The binder covered a surface built around an exposed strand of the target, with a helix to one side and loops at either end. The target was subunit F of the A-type ATP synthase from Methanococcus maripaludis, and the binder was an antibody Fv.

Target sequence: MRIGVVGDPDVVVGFRLAGLTDVYEVKSPEQAAKAIEELNNNSEIGLIITTERIGEQIRDSISGVKKIVVEVPDKNGPIVRENDPVKVLVRNAVGVDIK

Starting design: VH: QVQLVQSGAEVKKPGSSVKVSCKASGGIFKNFVLSWVRQAPGQGLEWMGWIIVLVGMPNYAQKFQGRVIITADESSNTAYMELNSLKSEDTAVYYCAKEPSKRDGDTLRISLNLPSIWGQGTMVTVSS VL: DIVLTQTPLSLPVSLGDQASISCRSSQSLLSEYGSTRLHWYLQKPGQSPKLLIYKVSNRFSGVPDRFSGSGSGTDFTLKISRVEAEDLGVYFCSQSVSITSVTFGAGTKLELK

Backbone model:
Amino acid sequence: MRIGVVGDPDVVVGFRLAGLTDVYEVKSPEQAAKAIEELNNNSEIGLIITTERIGEQIRDSISGVKKIVVEVPDKNGPIVRENDPVKVLVRNAVGVDIK
Amino acid sequence: QVQLVQSGAEVKKPGSSVKVSCKASGGIFKNFVLSWVRQAPGQGLEWMGWIIVLVGMPNYAQKFQGRVIITADESSNTAYMELNSLKSEDTAVYYCAKEPSKRDGDTLRISLNLPSIWGQGTMVTVSS
Amino acid sequence: DIVLTQTPLSLPVSLGDQASISCRSSQSLLSEYGSTRLHWYLQKPGQSPKLLIYKVSNRFSGVPDRFSGSGSGTDFTLKISRVEAEDLGVYFCSQSVSITSVTFGAGTKLELK
Repeated sequence: MRIGVVGDPDVVVGFRLAGLTDVYEVKSPEQAAKAIEELNNNSEIGLIITTERIGEQIRDSISGVKKIVVEVPDKNGPIVRENDPVKVLVRNAVGVDIK
Repeated sequence: QVQLVQSGAEVKKPGSSVKVSCKASGGIFKNFVLSWVRQAPGQGLEWMGWIIVLVGMPNYAQKFQGRVIITADESSNTAYMELNSLKSEDTAVYYCAKEPSKRDGDTLRISLNLPSIWGQGTMVTVSS
Repeated sequence: DIVLTQTPLSLPVSLGDQASISCRSSQSLLSEYGSTRLHWYLQKPGQSPKLLIYKVSNRFSGVPDRFSGSGSGTDFTLKISRVEAEDLGVYFCSQSVSITSVTFGAGTKLELK
């Protein structure tokens, strides 16, 4: 039983680095819905990870999924200004809090 | 409805390991995400990690990476947390807790890092 | 590493009082796309923690409406409009802005005068 991931470009980088292979990078609600449908139809996928934002954007598509959907926090958006643009870029790309 | 019952208190020597069990009743165990949180005496709460039972995938807090192993056994509806190389500062109550889930149409949706149903806790004392 | 600072650490009350507990985050918890993941738990003496409020202001199932949460960014508040005996214990705020970062405040003990 495998994990599928549906996320925007910034979120999926972290999951790919963690070694997940069934990862769909999506840039629109339409792409997200298509990715969810493909994962739902794949018998080897038992669980889908997506973000809270995508889950709300395509709620009708999500509600039709006959699998478990785990909604993770969206990446911590950069409303906070920092003097080190490299740190901000890395934080956004991995979707985790870097100490 | 869902209940989490943990193993009993343990007294351990420094350098040893402890394995705490968390048996679930009610609900469908393979659909759970379970977190482990500890509380040193008179202190606040400290998150250790979680496991997605269906796929056996754990995720650990940085502080515990390399010392903690979180597992689940679907045949016994039991999750385990093993903490190695124990020190006196590991003396704490260890909790397992279930992340909330909600049926939405045909889908079971799970919110992470928001444990809502907690076990009774397991006191682990590390002393010479 | 997000530090949550609660004030006060101890809050003596009489039954029927209004109580107010503050939680301040070392970093903004605002999210460009998502909800603010700041939560409140109650731990009664000798018991495990119980979820009260999630995502700033949402009461968890079974939580009385005398509990309310508010706040934004770095400053958050839990209010109890009329304290009852069953509300006594330690209140923790918690943040969960990423799947690998969950931290808790040190707690606020709500106790009788």

All structures and effects here came from computer prediction, not measurement. Binder residues are marked HC (heavy chain) or LC (light chain) and numbered sequentially along each chain; unmarked residues belong to the target.

In the starting design, the first incumbent, the third HC binding loop (CDR-H3) paired its backbone with target Val69 and Glu71. CDR-H2 lay against Ile3, while the LC reached Glu52, Arg53 and Pro73.

## Design 1: HC 111 and LC 99

The edits were HC serine 111 to tyrosine and LC isoleucine 99 to arginine. The serine had grazed Glu71, and the isoleucine had rested on Val72. In a word, the prediction was worse. HC Tyr111 found no steady partner, although LC Arg99 kept Val72 and hydrogen-bonded to the Pro73 backbone. The pose shifted, and HC Arg109 lost Gly55 and Ile62, which may have outweighed that gain.

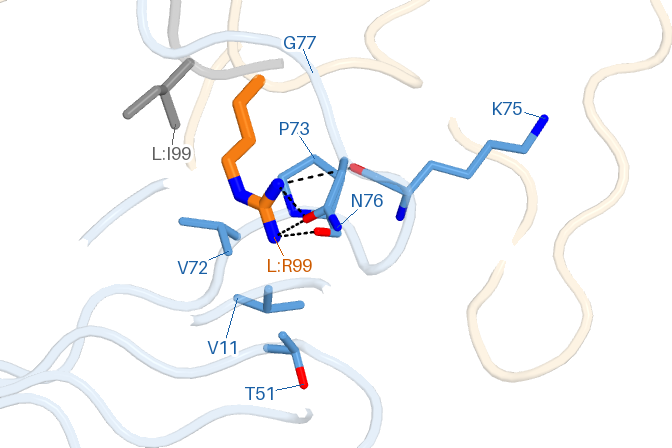
LC isoleucine 99 (gray) to arginine (orange), with target residues including Val72 and Pro73 in blue. Each close-up shows one of several predicted models, with close polar atoms joined by dashes; only those that persist from model to model count as bonds in the text.

## Design 2: HC 106 and LC 32

HC aspartate 106 went to tryptophan, and LC glutamate 32 to leucine. The aspartate had contacted Ser63 and Lys66; the glutamate had brushed Gly77 and Pro78. With both included, the binder was expected to underperform the incumbent. In a different pose, HC Trp106 lay along Lys66 to Ile68 and paired with the Val69 backbone, while LC Leu32 met Asn76. The strand pairing may have slipped out of register.

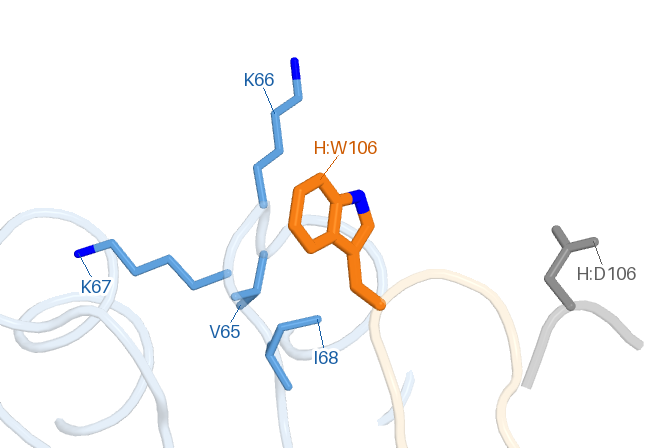
HC aspartate 106 to tryptophan near target Val65 to Ile68, with the old binder laid onto the new pose.

## Design 3: LC 28 and LC 31

In CDR-L1, LC serine 28 went to tyrosine and LC serine 31 to glutamate. Both had skimmed the target loop spanning Lys75 to Val80. The predicted effect on affinity was detrimental. Neither replacement made a lasting contact, and a shifted pose put LC Glu32 near Asp74, possibly adding repulsion.

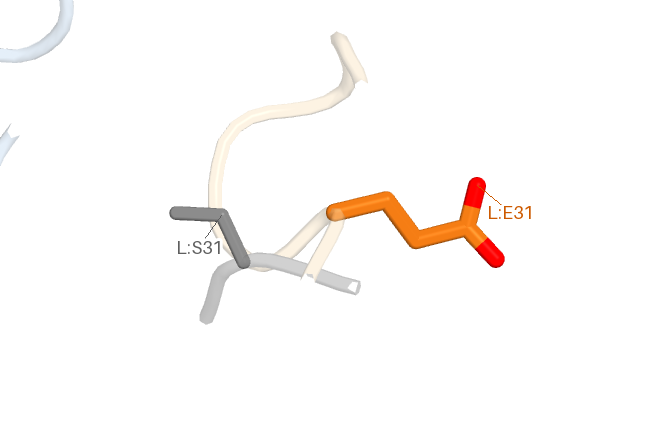
LC serine 31 to glutamate, with the old binder laid onto the new pose and no target residue near enough to draw.

## Design 4: LC 55

LC lysine 55, which formed a salt bridge with Glu52, went to tyrosine. Against the incumbent, this variant was predicted to bind more weakly. A hydrogen bond replaced the bridge, the pose shifted, and HC Arg109 lost Gly55 and Ile62. The acidic Glu52 probably preferred a positive partner.

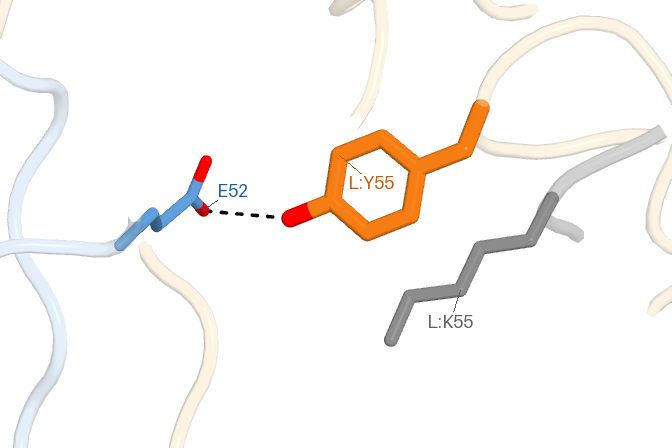
LC lysine 55 to tyrosine beside target Glu52.

## Design 5: HC 107

HC threonine 107 went to glutamine. The threonine had hydrogen-bonded to the backbone of Ile62, Ser63 and Val65 while nestling against Ile62, Val65 and Val69. The substitution reduced predicted affinity. Glutamine kept the main-chain bond to Val65 and some packing but lost the side-chain bonds, and CDR-H2 left Ile3. Its amide probably reached too far to replace a short hydroxyl.

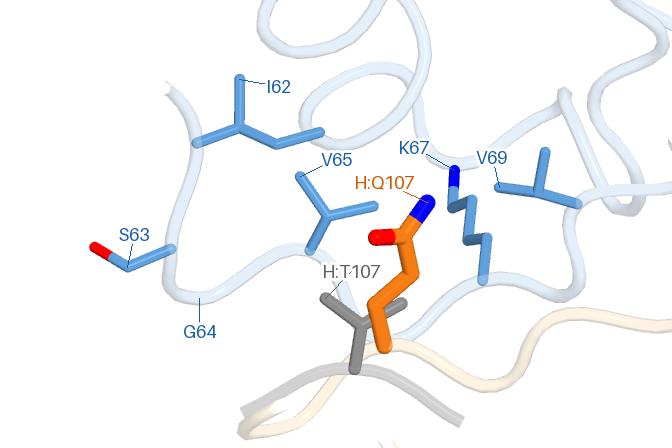
HC threonine 107 to glutamine among target Ile62, Ser63, Val65 and Val69.

## Design 6: HC 107

HC threonine 107, bonded to that same stretch of backbone, went to isoleucine. I'd call this a predicted loser for binding. The pose changed, leaving HC Ile107 against Glu71. Isoleucine branches like threonine but lacks its hydroxyl, suggesting that branching alone was insufficient.

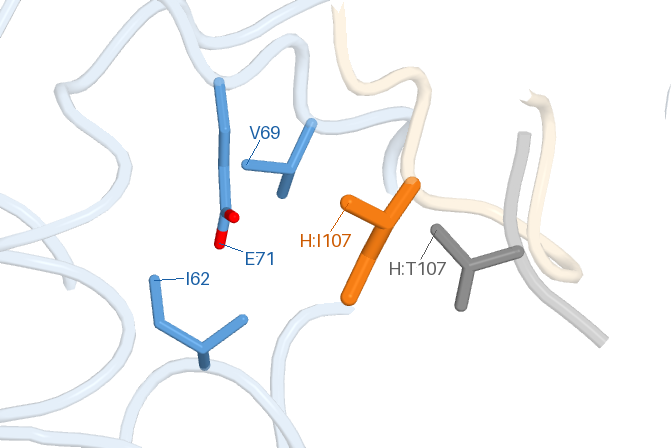
HC threonine 107 to isoleucine near target Ile62, Val69 and Glu71, with the old binder laid onto the new pose.

## Design 7: HC 55 and HC 108

HC valine 55, against Met1 and Ile3, went to isoleucine, and HC leucine 108, against Ile68, to methionine. The one-word forecast was worse. HC Ile55 kept only Ile3, HC Met108 held its backbone bond to Val69 but lost Ile68, and HC Met57 left Ile3. Both edits preserved hydrophobicity, so shape probably mattered.

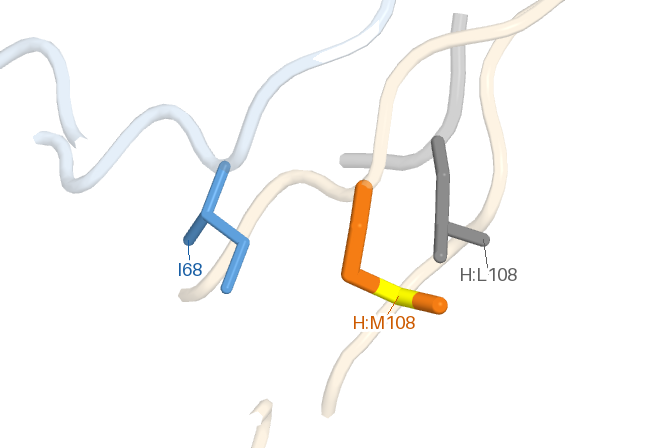
HC leucine 108 to methionine beside target Ile68.

## Design 8: HC 55 and LC 101

HC valine 55 went to leucine, and LC serine 101 to proline. The valine had touched Met1 and Ile3; the serine had no steady partner. Carrying this pair, the binder was expected to fall far behind the incumbent. No reliable pose emerged, so contacts could not explain the loss or assign it to either edit.

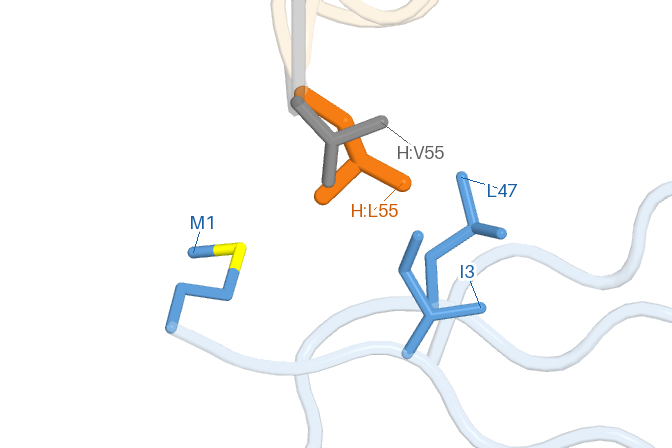
HC valine 55 to leucine near target Met1, Ile3 and Leu47.

## Design 9: HC 107 and HC 109

HC threonine 107, tucked beside Val65, went to tyrosine, and HC arginine 109 to leucine. The arginine had contacted Gly55 and Ile62 and formed a salt bridge with Glu71. The computed effect on affinity was severely detrimental. The binder could not be placed with confidence. Crowding by tyrosine and removal of the bridge were both plausible causes.

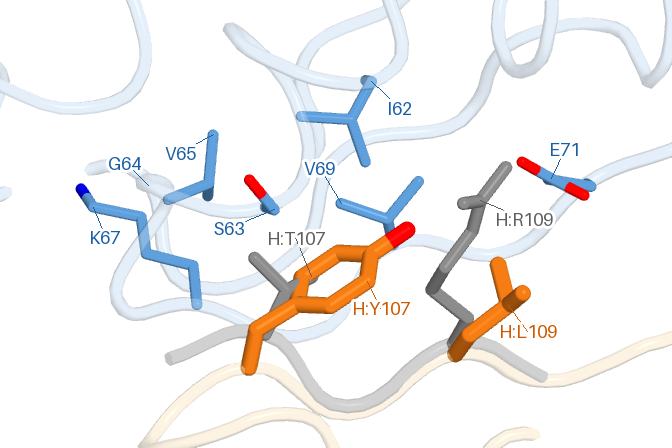
HC threonine 107 to tyrosine and HC arginine 109 to leucine, laid onto the earlier pose near target Ile62, Val65 and Glu71.

## Design 10: HC 106 and HC 108

HC aspartate 106, beside Lys66, went to lysine, and HC leucine 108, on Ile68, to arginine. Set against the incumbent, the variant was modelled as binding more weakly. Both backbone bonds survived, but HC Lys106 sat near the positive Lys66 and HC Arg108 lost Ile68. Repulsion and poorer hydrophobic packing may each have contributed.

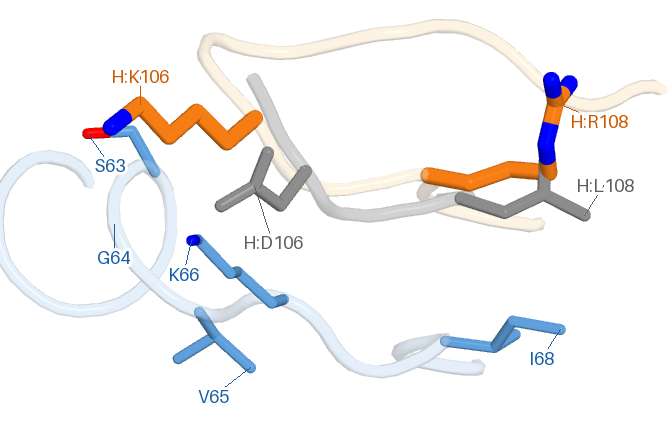
HC aspartate 106 to lysine and HC leucine 108 to arginine near target Lys66 and Ile68.

## Design 11: LC 97

LC valine 97, in slight contact with Pro73 and Asp74, went to threonine. The substitution was roughly neutral for predicted affinity and was not kept. Despite a shifted pose, threonine made the same glancing contacts, probably because a similarly sized group changed little at this edge.

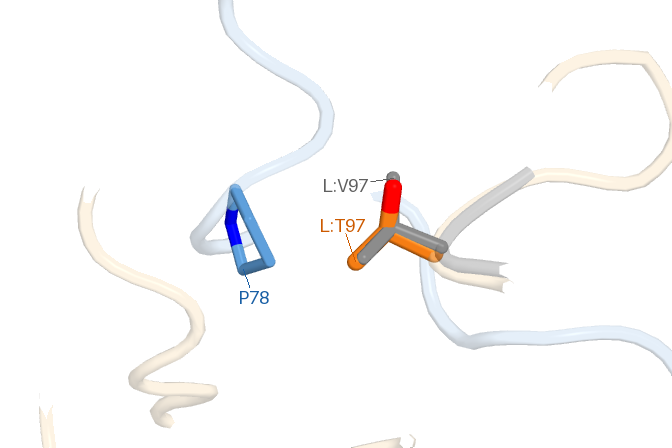
LC valine 97 to threonine near target Pro78.

## Design 12: HC 107

HC threonine 107, seated among Ile62, Val65 and Val69, went to arginine. I'd call this a heavy loser for predicted binding. No trustworthy pose resulted, but a long, charged side chain presumably fitted poorly where a small hydroxyl had met the backbone.

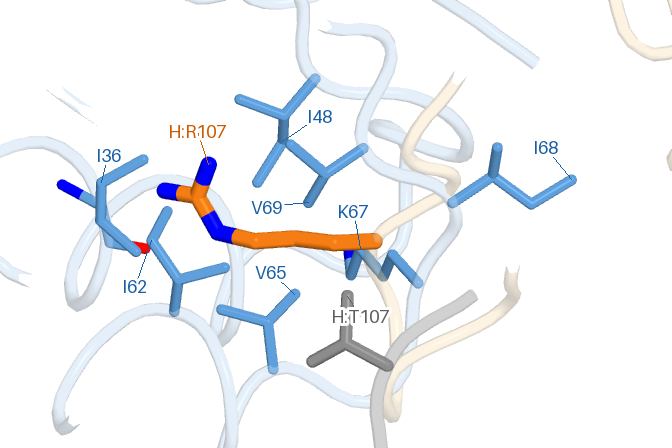
HC threonine 107 to arginine, laid onto the earlier pose near target Ile62, Val65 and Val69.

## Design 13: HC 57 and HC 109

HC methionine 57, on Ile3, went to phenylalanine, and HC arginine 109 to tryptophan. The arginine had bridged to Glu71 but sat near the positive Arg59. In a word, the prediction was better, and this design became the incumbent.

HC Phe57 only grazed Ile3, while HC Trp109 spread across Gly55, Arg59, Ile62, Val69 and Glu71. Broad packing and less repulsion may have helped, though neither edit was tested alone. As the pose shifted, HC Lys102 moved away from Arg59, and HC Asp104 lost its salt bridge to Arg59 and approached Asp60.

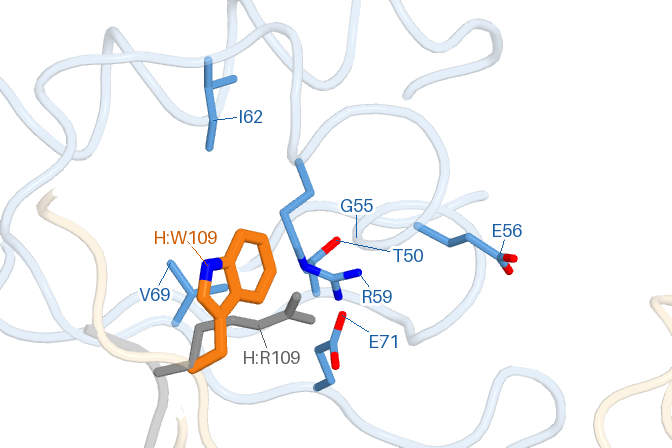
HC arginine 109 to tryptophan among target Gly55, Arg59, Ile62, Val69 and Glu71.

## Design 14: HC 102

HC lysine 102, now without a steady contact, went to tryptophan. With this edit included, the binder was expected to outbind the incumbent, and it took over. HC Trp102 only brushed Arg59 and Glu71, while HC Asp106 gained Gly64. These contacts explained little, although removing positive charge near Arg59 may have helped.

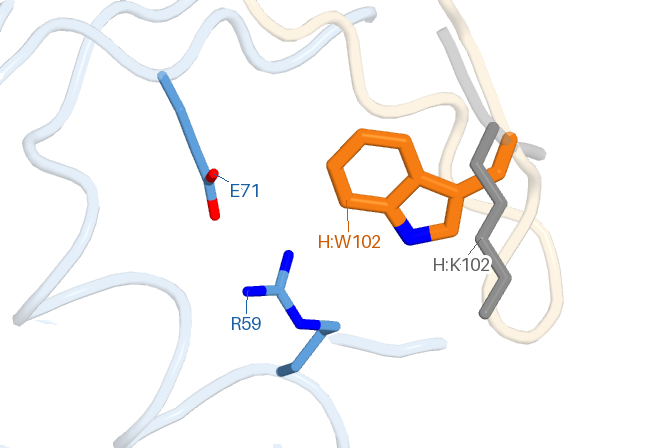
HC lysine 102 to tryptophan near target Arg59 and Glu71.

## Design 15: HC 104

HC aspartate 104, against Arg59 and close to Asp60, went to serine. The predicted effect on affinity was beneficial, and the edit was carried forward. Serine kept the Arg59 contact, and HC Ile52 gained Leu47. A neutral side chain probably relieved repulsion from Asp60.

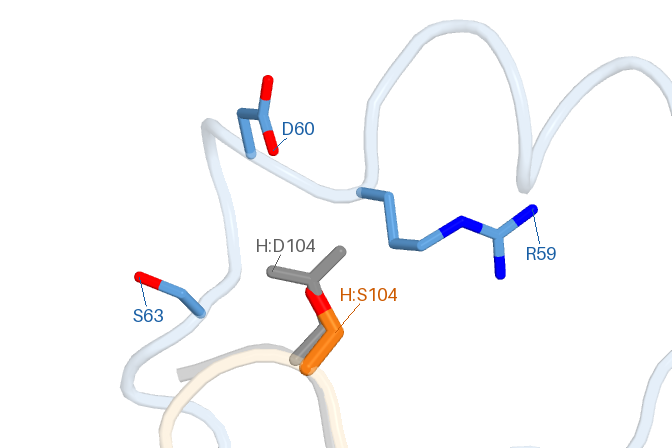
HC aspartate 104 to serine near target Arg59, Asp60 and Ser63.

## Design 16: LC 32 and LC 97

LC glutamate 32, with no stable partner, went to arginine, and LC valine 97, skimming Pro73 and Lys75, to threonine. Variant and incumbent were predicted to bind about equally, so the incumbent stayed. LC Arg32 gained a salt bridge to Asp10 and a backbone bond to Lys75, and LC Thr97 met Asn76. The pose shifted and LC Ser35 lost its hydrogen bond to Glu52, perhaps offsetting those gains.

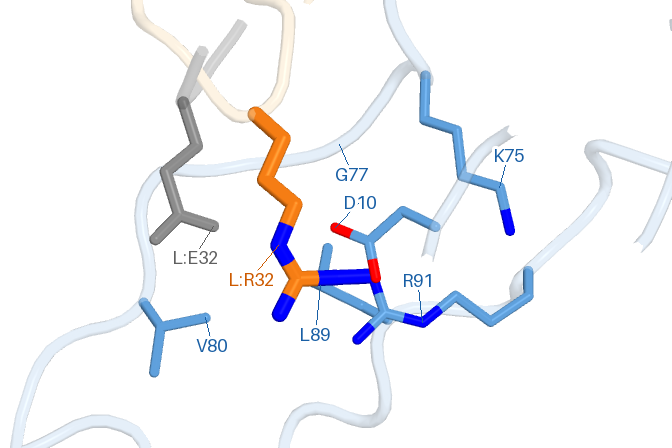
LC glutamate 32 to arginine near target Asp10 and Lys75, with the old binder laid onto the new pose.

## What the target favored

Design 15 was best overall, with predicted binding far better than the start and a confidently modelled interface. It carried HC Phe57, HC Trp102, HC Ser104 and HC Trp109.

Final design: VH: QVQLVQSGAEVKKPGSSVKVSCKASGGIFKNFVLSWVRQAPGQGLEWMGWIIVLVGFPNYAQKFQGRVIITADESSNTAYMELNSLKSEDTAVYYCAKEPSWRSGDTLWISLNLPSIWGQGTMVTVSS VL: DIVLTQTPLSLPVSLGDQASISCRSSQSLLSEYGSTRLHWYLQKPGQSPKLLIYKVSNRFSGVPDRFSGSGSGTDFTLKISRVEAEDLGVYFCSQSVSITSVTFGAGTKLELK

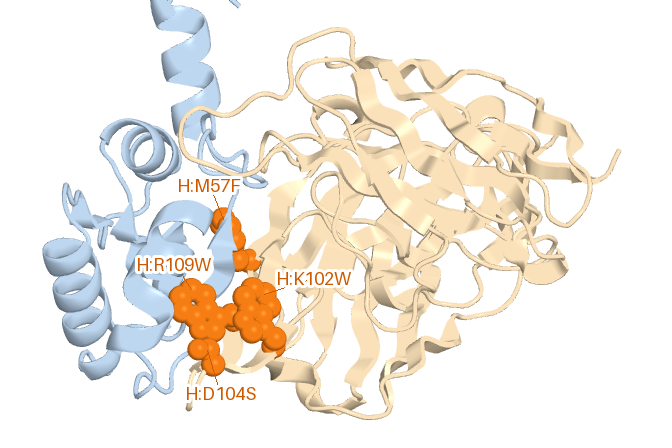
The final complex, with the target pale blue, the binder pale orange and the changed side chains as orange spheres.

The predictions favored a CDR-H3 paired with the target strand, with hydrophobic HC Leu108, HC Ile110 and HC Leu112 covering Ile68 and Val70. They favored small, hydrogen-bonding threonine at HC 107, where every replacement fared worse. Near Arg59 they preferred uncharged side chains: tryptophan at HC 102, serine at HC 104, and tryptophan at HC 109, tested only alongside HC Phe57. The best model also kept compact HC Val55 on Ile3, acidic HC Asp106 beside Lys66, hydrophobic LC Ile99 on Val72, and positive LC Arg37 and LC Lys55 at Glu52.

The predictions argued against enlarging HC 107, making HC 106 and HC 108 positive together, or giving up the LC Lys55 salt bridge. None of the designs with LC edits improved predicted binding, even when they added contacts.